# Reworking a minibinder against a bacterial YchJ-like protein

The target is a bacterial protein containing a YchJ-like middle NTF2-like domain, and the sequence here may cover just one domain of it. Its binding site spans a helical surface and neighbouring strands, mixing hydrophobic side chains with charged ones.

Target sequence: MSGQRRAGTAEALMRSRFTAFALGDRDHLLASWHPRTRPESLDLDDGLQWYRLDVEEISGGSPFDTTGEVTFTAYYRTGAARGTLHECSRFERYDGRWVYVDGVVS

Starting minibinder, 65 residues: QRSKYDEAQEAFIMAYLDVKDEYKKFKKNSGDKKAAKALKKALKAFRKALIEFKKALKELGVLSQ

Backbone model:
């Protein structure tokens, strides 16, 4: 994860960030967050185990774009229970690299 | 449609989580041969899943350029 090249698209960044959530890689999450929206601290220990990401729609985010959106359903488990998160995540070019800005959960 | 990347990513994450679970069991019963065998099996599966995930990451990077 931390040894990968910078993501060339918003989609690639989104996928790398999902893996980071699943593995508890807080450094990658904070480093790939736009400074304007980055939280002061990130708590990843709520007992949620993220295991699957379904990317459903992509808008912009190409190597030639400056903004992008990725809509996805993420799957998690907690003990014997399972759940999902549906989100449209927004991304921007910042200092030559893709970063996560925010998202709308539905 | 689910891509090879999607399948490899899920398999890798699930294998990672299985290792964590088996390691926790092994630590609680450090002399238990069943727990040690289960952990070894989970580690083997994890190494295979990691290889496939690395291949898929390489392909995604190429496709997104």
């Amino acid at each position: 994860m931390s040894g990968q090249r910078r993501a060339g698209t918003a989609e690639a960044l989104m996928r790398s960030r999902f893996t980071a959530f699943a593995l508890g890689d807080r450094d990658h999450l904070l480093a790939s967050w736009h400074p304007r929206t980055r939280p002061e601290s990130l708590d990843l220990d709520d007992g949620l185990q993220w295991y699957r990401l379904d990317v459903e729609e992509i808008s912009g985010g190409s190597p030639f774009d400056t903004t992008g959106e990725v809509t996805f359903t993420a799957y998690y488990r907690t003990g014997a229970a399972r759940g999902t998160l549906h989100e449209c995540s927004r991304f921007e070019r910042y200092d030559g690299r893709w970063v996560y800005v925010d998202g709308v959960v539905s | 449609q689910r891509s090879k990347y999607d399948e490899a990513q899920e398999a890798f994450i699930m294998a990672y989580l299985d290792v964590k679970d088996e390691y926790k069991k092994f630590k609680k019963n450090s002399g238990d041969k069943k727990a040690a065998k289960a952990l070894k099996k989970a580690l083997k599966a994890f190494r295979k899943a990691l290889i496939e995930f690395k291949k898929a990451l390489k392909e995604l990077g190429v496709l997104s350029q």

The binder meets the site mainly through its first helix, which lies across target R15, F18, T19, A22 and L23 on the helical side and Q49, Y51 and R52 on the strand side. All structures and outcomes here come from computation, with nothing measured in the lab. Each mutant is built on and compared with the running best, initially the starting design.

## E10D

Binder E10, in the first helix, rests against target R52 and is shortened to aspartate. The predicted grip on the target loosens.

The mutant cannot be placed reliably, so its contacts are unknown. Since aspartate keeps the charge, the extra reach of glutamate may be what matters. E10 stays.

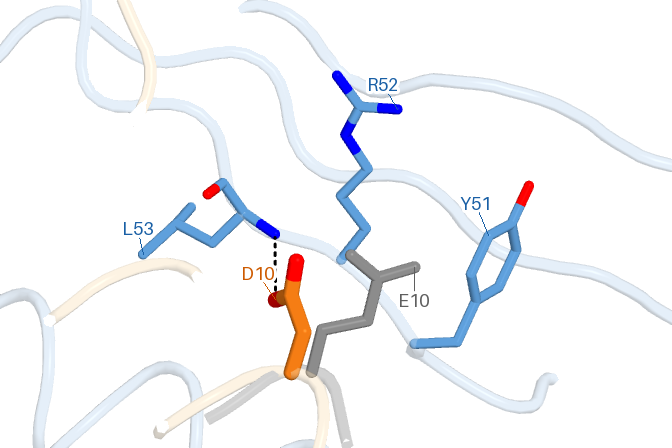
E10D near target Y51, R52 and L53, with the old side chain in gray, the new one in orange and target residues in blue. Each close-up shows one of several predicted models, with close polar atoms joined by dashes; a bond that most other predictions lack is treated as absent in the text.

## M14L/L63P

Binder M14, in the first helix, leans on target Y51, while loop residue L63 has no steady partner. With both replaced, the modelled interaction benefits.

L14 still meets Y51, binder E10 now joins it there, and P63 makes no lasting contact. The less flexible leucine may sit better against the ring, though neither replacement is tested alone. Both carry forward.

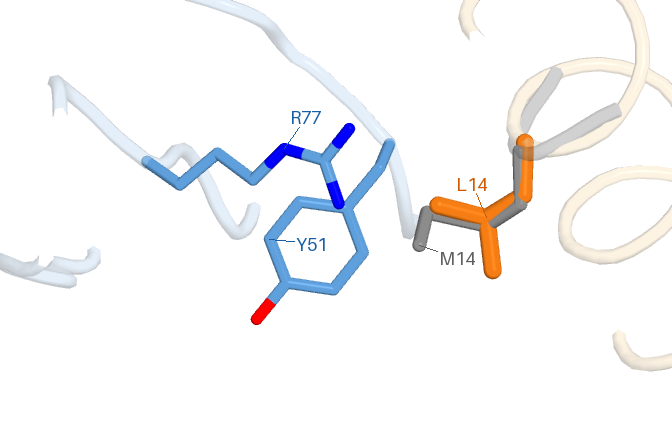
M14L beside target Y51 and R77.

## Y16F

In the running best, first-helix Y16 lies against target L23 and hydrogen bonds to its backbone. The predicted binding verdict on removing its hydroxyl: about steady.

F16 gives up the hydrogen bond but still covers L23, suggesting that the ring does most of the work. The running best keeps Y16.

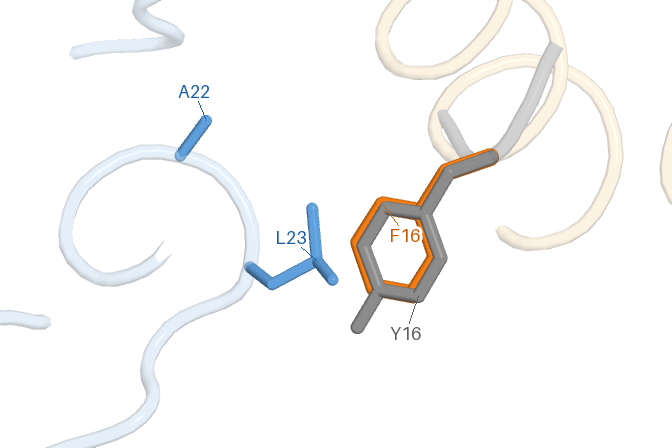
Y16F beside target A22 and L23.

## D6M

Binder D6, early in the first helix, forms a salt bridge with target R15. Against the running best, the methionine mutant is predicted to be far worse.

No dependable arrangement of the complex emerges. Uncharged methionine cannot replace the salt bridge, which probably anchors this end of the helix. D6 stays.

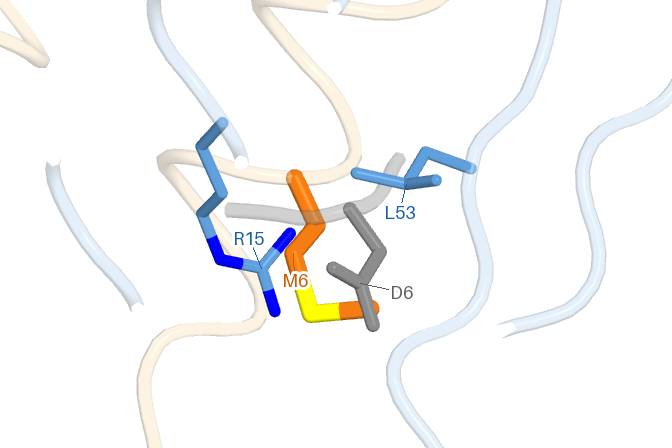
D6M near target R15 and L53.

## I13L/A36L

First-helix I13 nestles among target F18, A22 and Y51, while second-helix A36 has no stable target contact. When leucine is introduced at both positions, the computed complex is tighter.

L13 keeps the same partners and L36 finds none. Elsewhere, binder Q9 meets target F18, binder L17 reaches target R77, and binder D18 forms a salt bridge with that arginine. Binder Q9 and Y16 lose their hydrogen bonds to the target backbone. Leucine's different branching may let the helix settle more comfortably, but the gain belongs to the pair, and both carry forward.

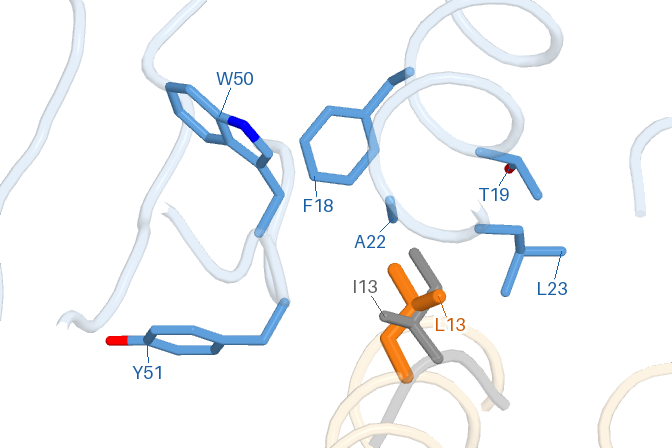
I13L among target F18, T19, A22, L23, W50 and Y51.

## Y16S/D18S

On the first helix, Y16 covers target L23 and D18 pairs with target R77. With serine at both positions, binding is expected to be worse than that of the running best.

S16 only grazes L23, and S18 has no steady partner. Losing the ring, the charge or both could explain the decline. Neither replacement is kept.

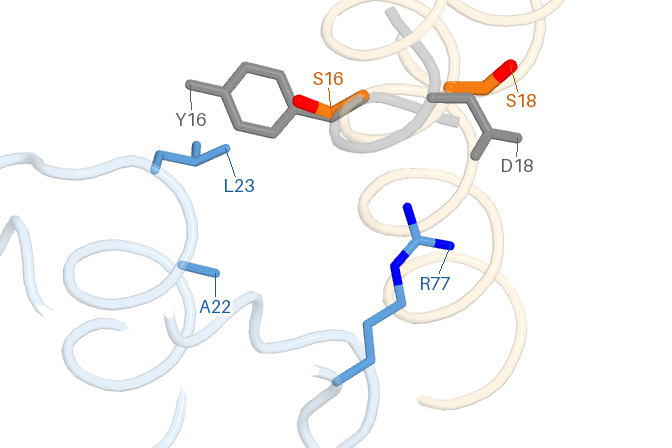
Y16S/D18S with target A22, L23 and R77.

## L17H

First-helix L17, which touches target Q49 and R77, is replaced by histidine. The binder's predicted grip tightens.

H17 stays against Q49 and adds a hydrogen bond to the backbone of target W50, while binder L14 picks up contact with R77. Histidine seems to suit this strand because it combines a flat packing surface with a nitrogen able to bond to the backbone. L17H joins the running best.

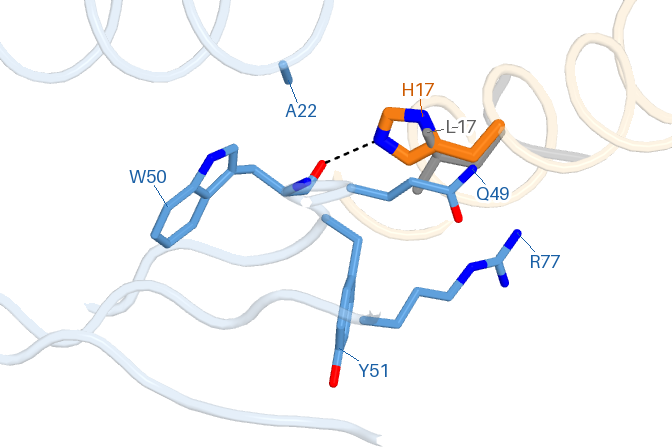
L17H among target A22, Q49, W50, Y51 and R77.

## A35L/S64P

Neither second-helix A35 nor loop residue S64 holds a steady target contact in the running best. With both replaced, the modelled interaction is essentially unaffected.

L35 and P64 also fail to engage the target, which probably explains the tie. Neither is adopted.

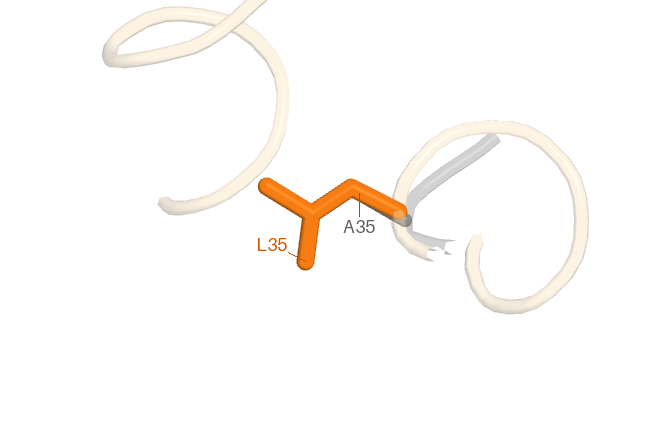
A35L, with no target residue near enough to draw.

## N29D/S64P

Binder N29 and S64 both sit in loops without a regular target partner. The computed binding verdict for this pair: little changed.

D29 and P64 make no lasting contacts, so the added charge apparently has nothing to pair with on the target. The running best stands.

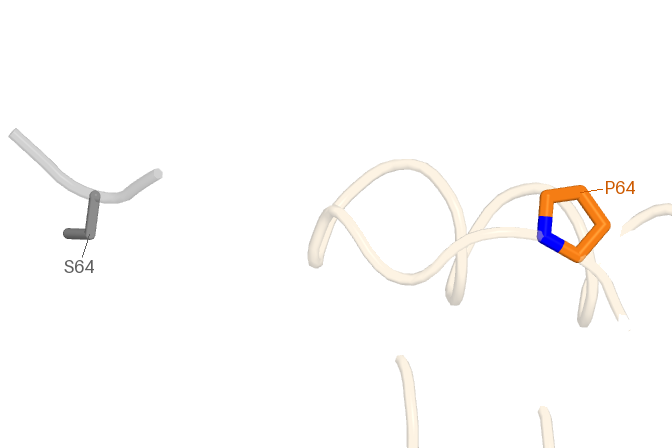
S64P, with the old binder laid onto the new pose and no target residue close enough to show.

## H17S

Binder H17 rests on target Q49 and bonds to the W50 backbone. Compared with the running best, serine here is predicted to bind worse.

S17 still touches Q49 and makes hydrogen bonds to both Q49 and R77, but the W50 bond is gone. The ring and its particular backbone bond appear to be worth more than these new polar contacts. H17 stays.

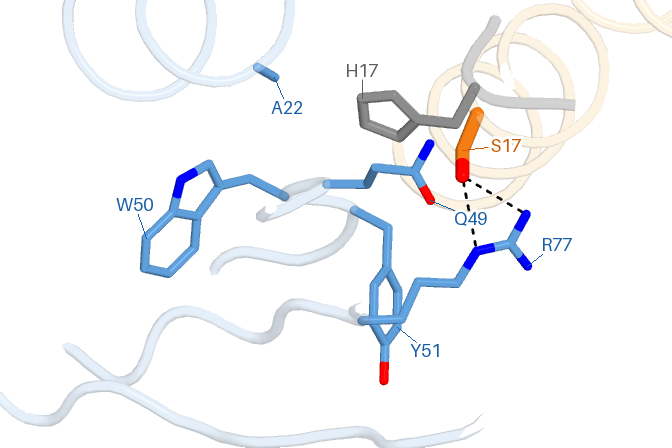
H17S among target A22, Q49, W50, Y51 and R77.

## E10Q/Y16L

Binder E10 lies against target Y51 and R52. Binder Y16 covers target L23 and, in the current running best, again bonds to its backbone. When E10Q/Y16L is introduced, the modelled complex is weaker.

Q10 keeps both partners but lacks the negative charge beside R52, and L16 hardly reaches L23. Either could be responsible. The result fits a preference for an aromatic ring at position 16 without isolating it, and both replacements are dropped.

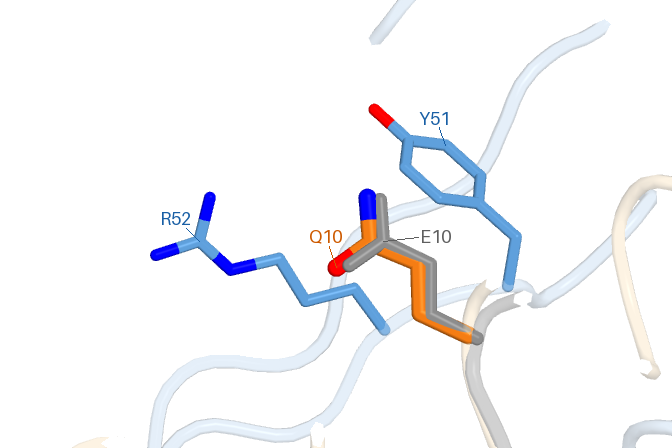
E10Q beside target Y51 and R52.

## S3E/S64P

Binder S3 and S64 lie in loops at opposite ends of the chain, neither steadily touching the target. The mutant's predicted binding is about equal to that of the running best.

E3 finds no partner, and P64 just brushes target S2 and G3. Binder R2 leaves target R52 and D54 for a salt bridge with target E11, near R15. Trading one acid and neighbouring arginine for another may roughly cancel out. The pair is not kept.

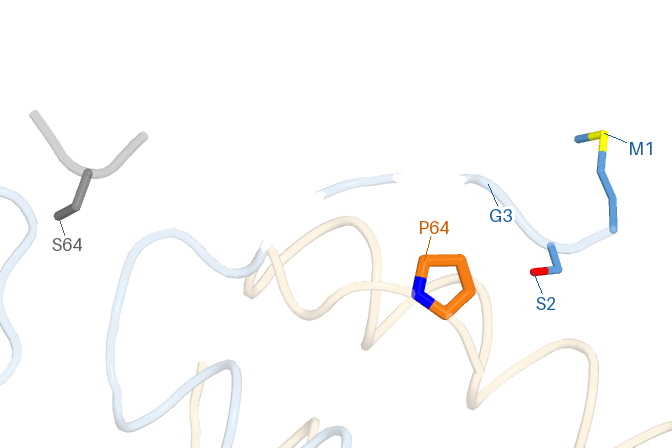
S64P near target M1, S2 and G3, with the old binder laid onto the new pose.

## S64P

Binder S64, without a stable target contact, now becomes proline on its own. The predicted grip stays much as it was.

P64 has no steady contact either. As in the paired mutants, stiffening this tail seems to offer nothing, so S64 remains.

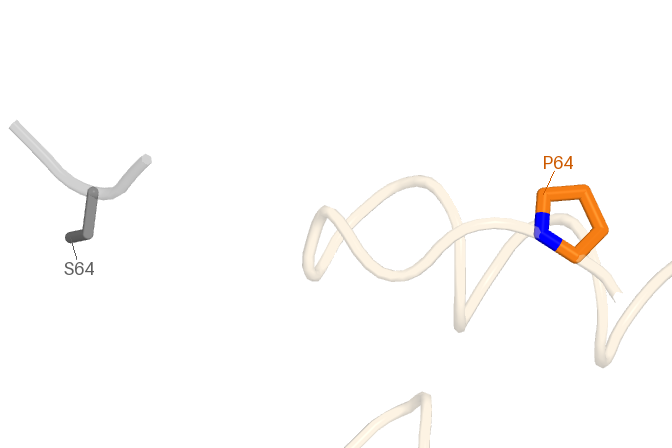
S64P, with the old binder overlaid on the new pose and no target residue within drawing range.

## A35L/E52P

Binder A35 and E52 belong to the second helix, and neither engages the target. With leucine and proline in their places, the computed interaction is largely unaffected.

The new residues gain no partners, but contacts shift elsewhere. Binder Y5 meets target R15, and binder V62 meets target R15 and S16. Binder R2 loses its salt bridge to target D54, and binder L14 leaves target R77. These changes may offset each other. Proline tends to disrupt helices, so the tie is no assurance about the fold. Neither replacement is kept.

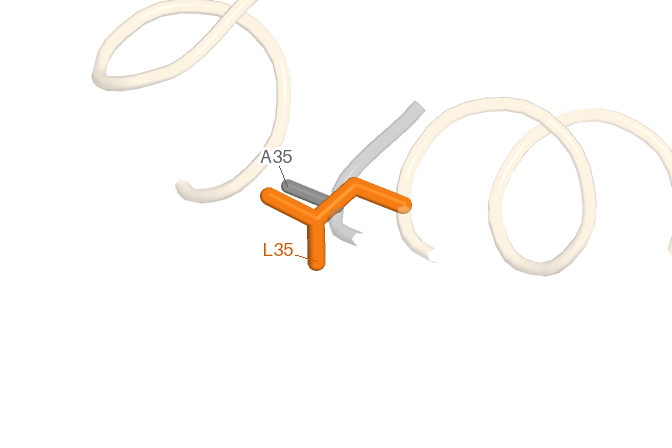
A35L, with no target residue close enough to appear.

## A35L

Second-helix A35, which has no steady target partner, is replaced alone. The predicted binding verdict: about the same.

L35 makes no lasting contact, so its extra hydrophobic surface presumably goes unused by the target. A35 stays.

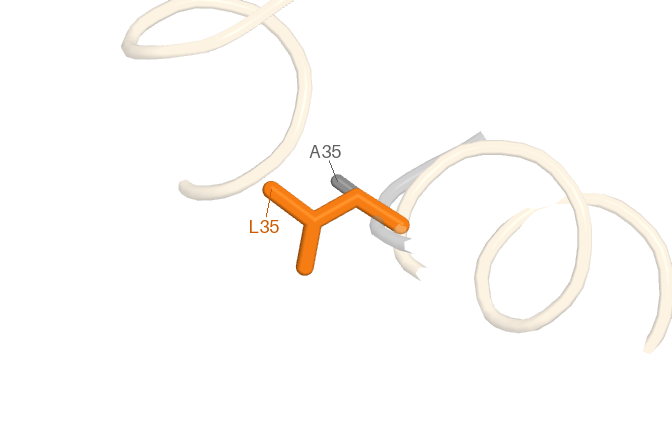
A35L, too far from the target for any of its residues to be drawn.

## L13F/D21S

Binder L13 sits among target F18, A22 and Y51. Farther along the first helix, D21 hydrogen bonds to target Q49 and forms a salt bridge with R77. Set against the running best, the double mutant is predicted to be worse.

F13 keeps its partners and spreads onto target T19 and L23, while S21 loses both of aspartate's interactions. The salt bridge from binder R2 to target D54 and the hydrogen bond from binder Q9 to target T19 also disappear. The larger ring may nudge the helix out of position, or the lost acid may account for the decline. Both replacements are discarded.

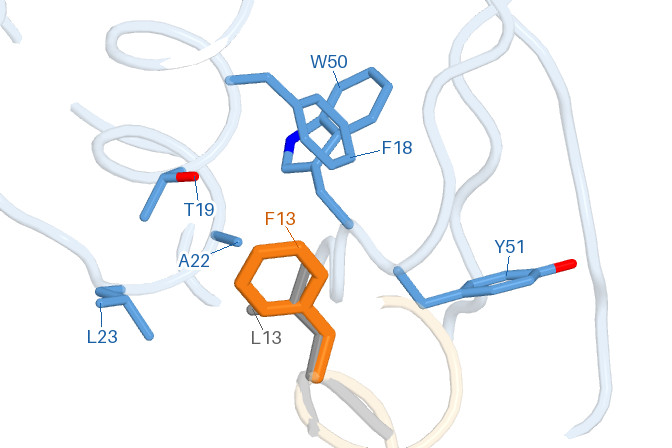
L13F among target F18, T19, A22, L23, W50 and Y51.

## The resulting design and what the target wants

The best design overall combines M14L/L63P, I13L/A36L and L17H. It is predicted to bind far better than the starting design, and its interface is modelled with confidence.

Final sequence: QRSKYDEAQEAFLLAYHDVKDEYKKFKKNSGDKKALKALKKALKAFRKALIEFKKALKELGVPSQ

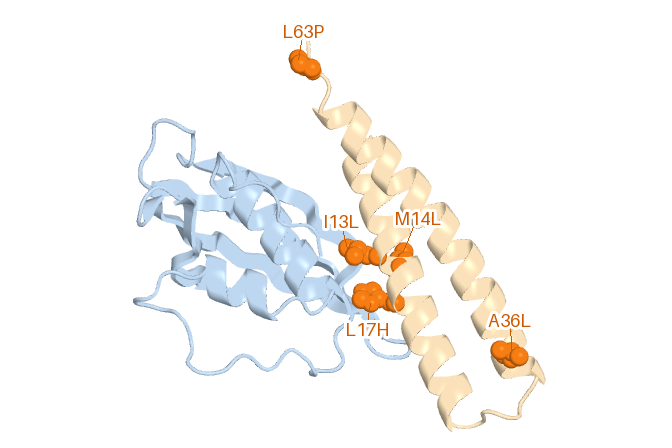
The whole final complex, with the target in pale blue, the binder in pale orange and side chains that differ from the start as orange spheres.

The predictions favor an interface carried by the binder's first helix, with a hydrophobic centre. Leucine at 13 fits among target F18, A22 and Y51, and leucine at 14 meets Y51 and R77, though each arrives alongside a second replacement. Binder F12 and Y16 cover target L23, with phenylalanine serving about equally well at 16.

Around that centre, the predictions favor specific polar side chains: aspartate at 6 for target R15, glutamate at 10 beside target R52, and histidine at 17 for the target W50 backbone. Single replacements support each of these choices. Binder D18 and D21 pair with target R77, binder Q9 bonds to target T19, and binder R2 pairs with target D54, although their individual worth is untested.

Above all, the predictions argue against trading the acid at 6 for a hydrophobic residue. They also disfavor shortening E10 or shrinking H17 to serine. Paired replacements suggest caution about removing the ring at 16, enlarging 13, or neutralizing 10, 18 or 21. Mutants confined to loop and second-helix positions without steady target contacts leave predicted binding about where it was.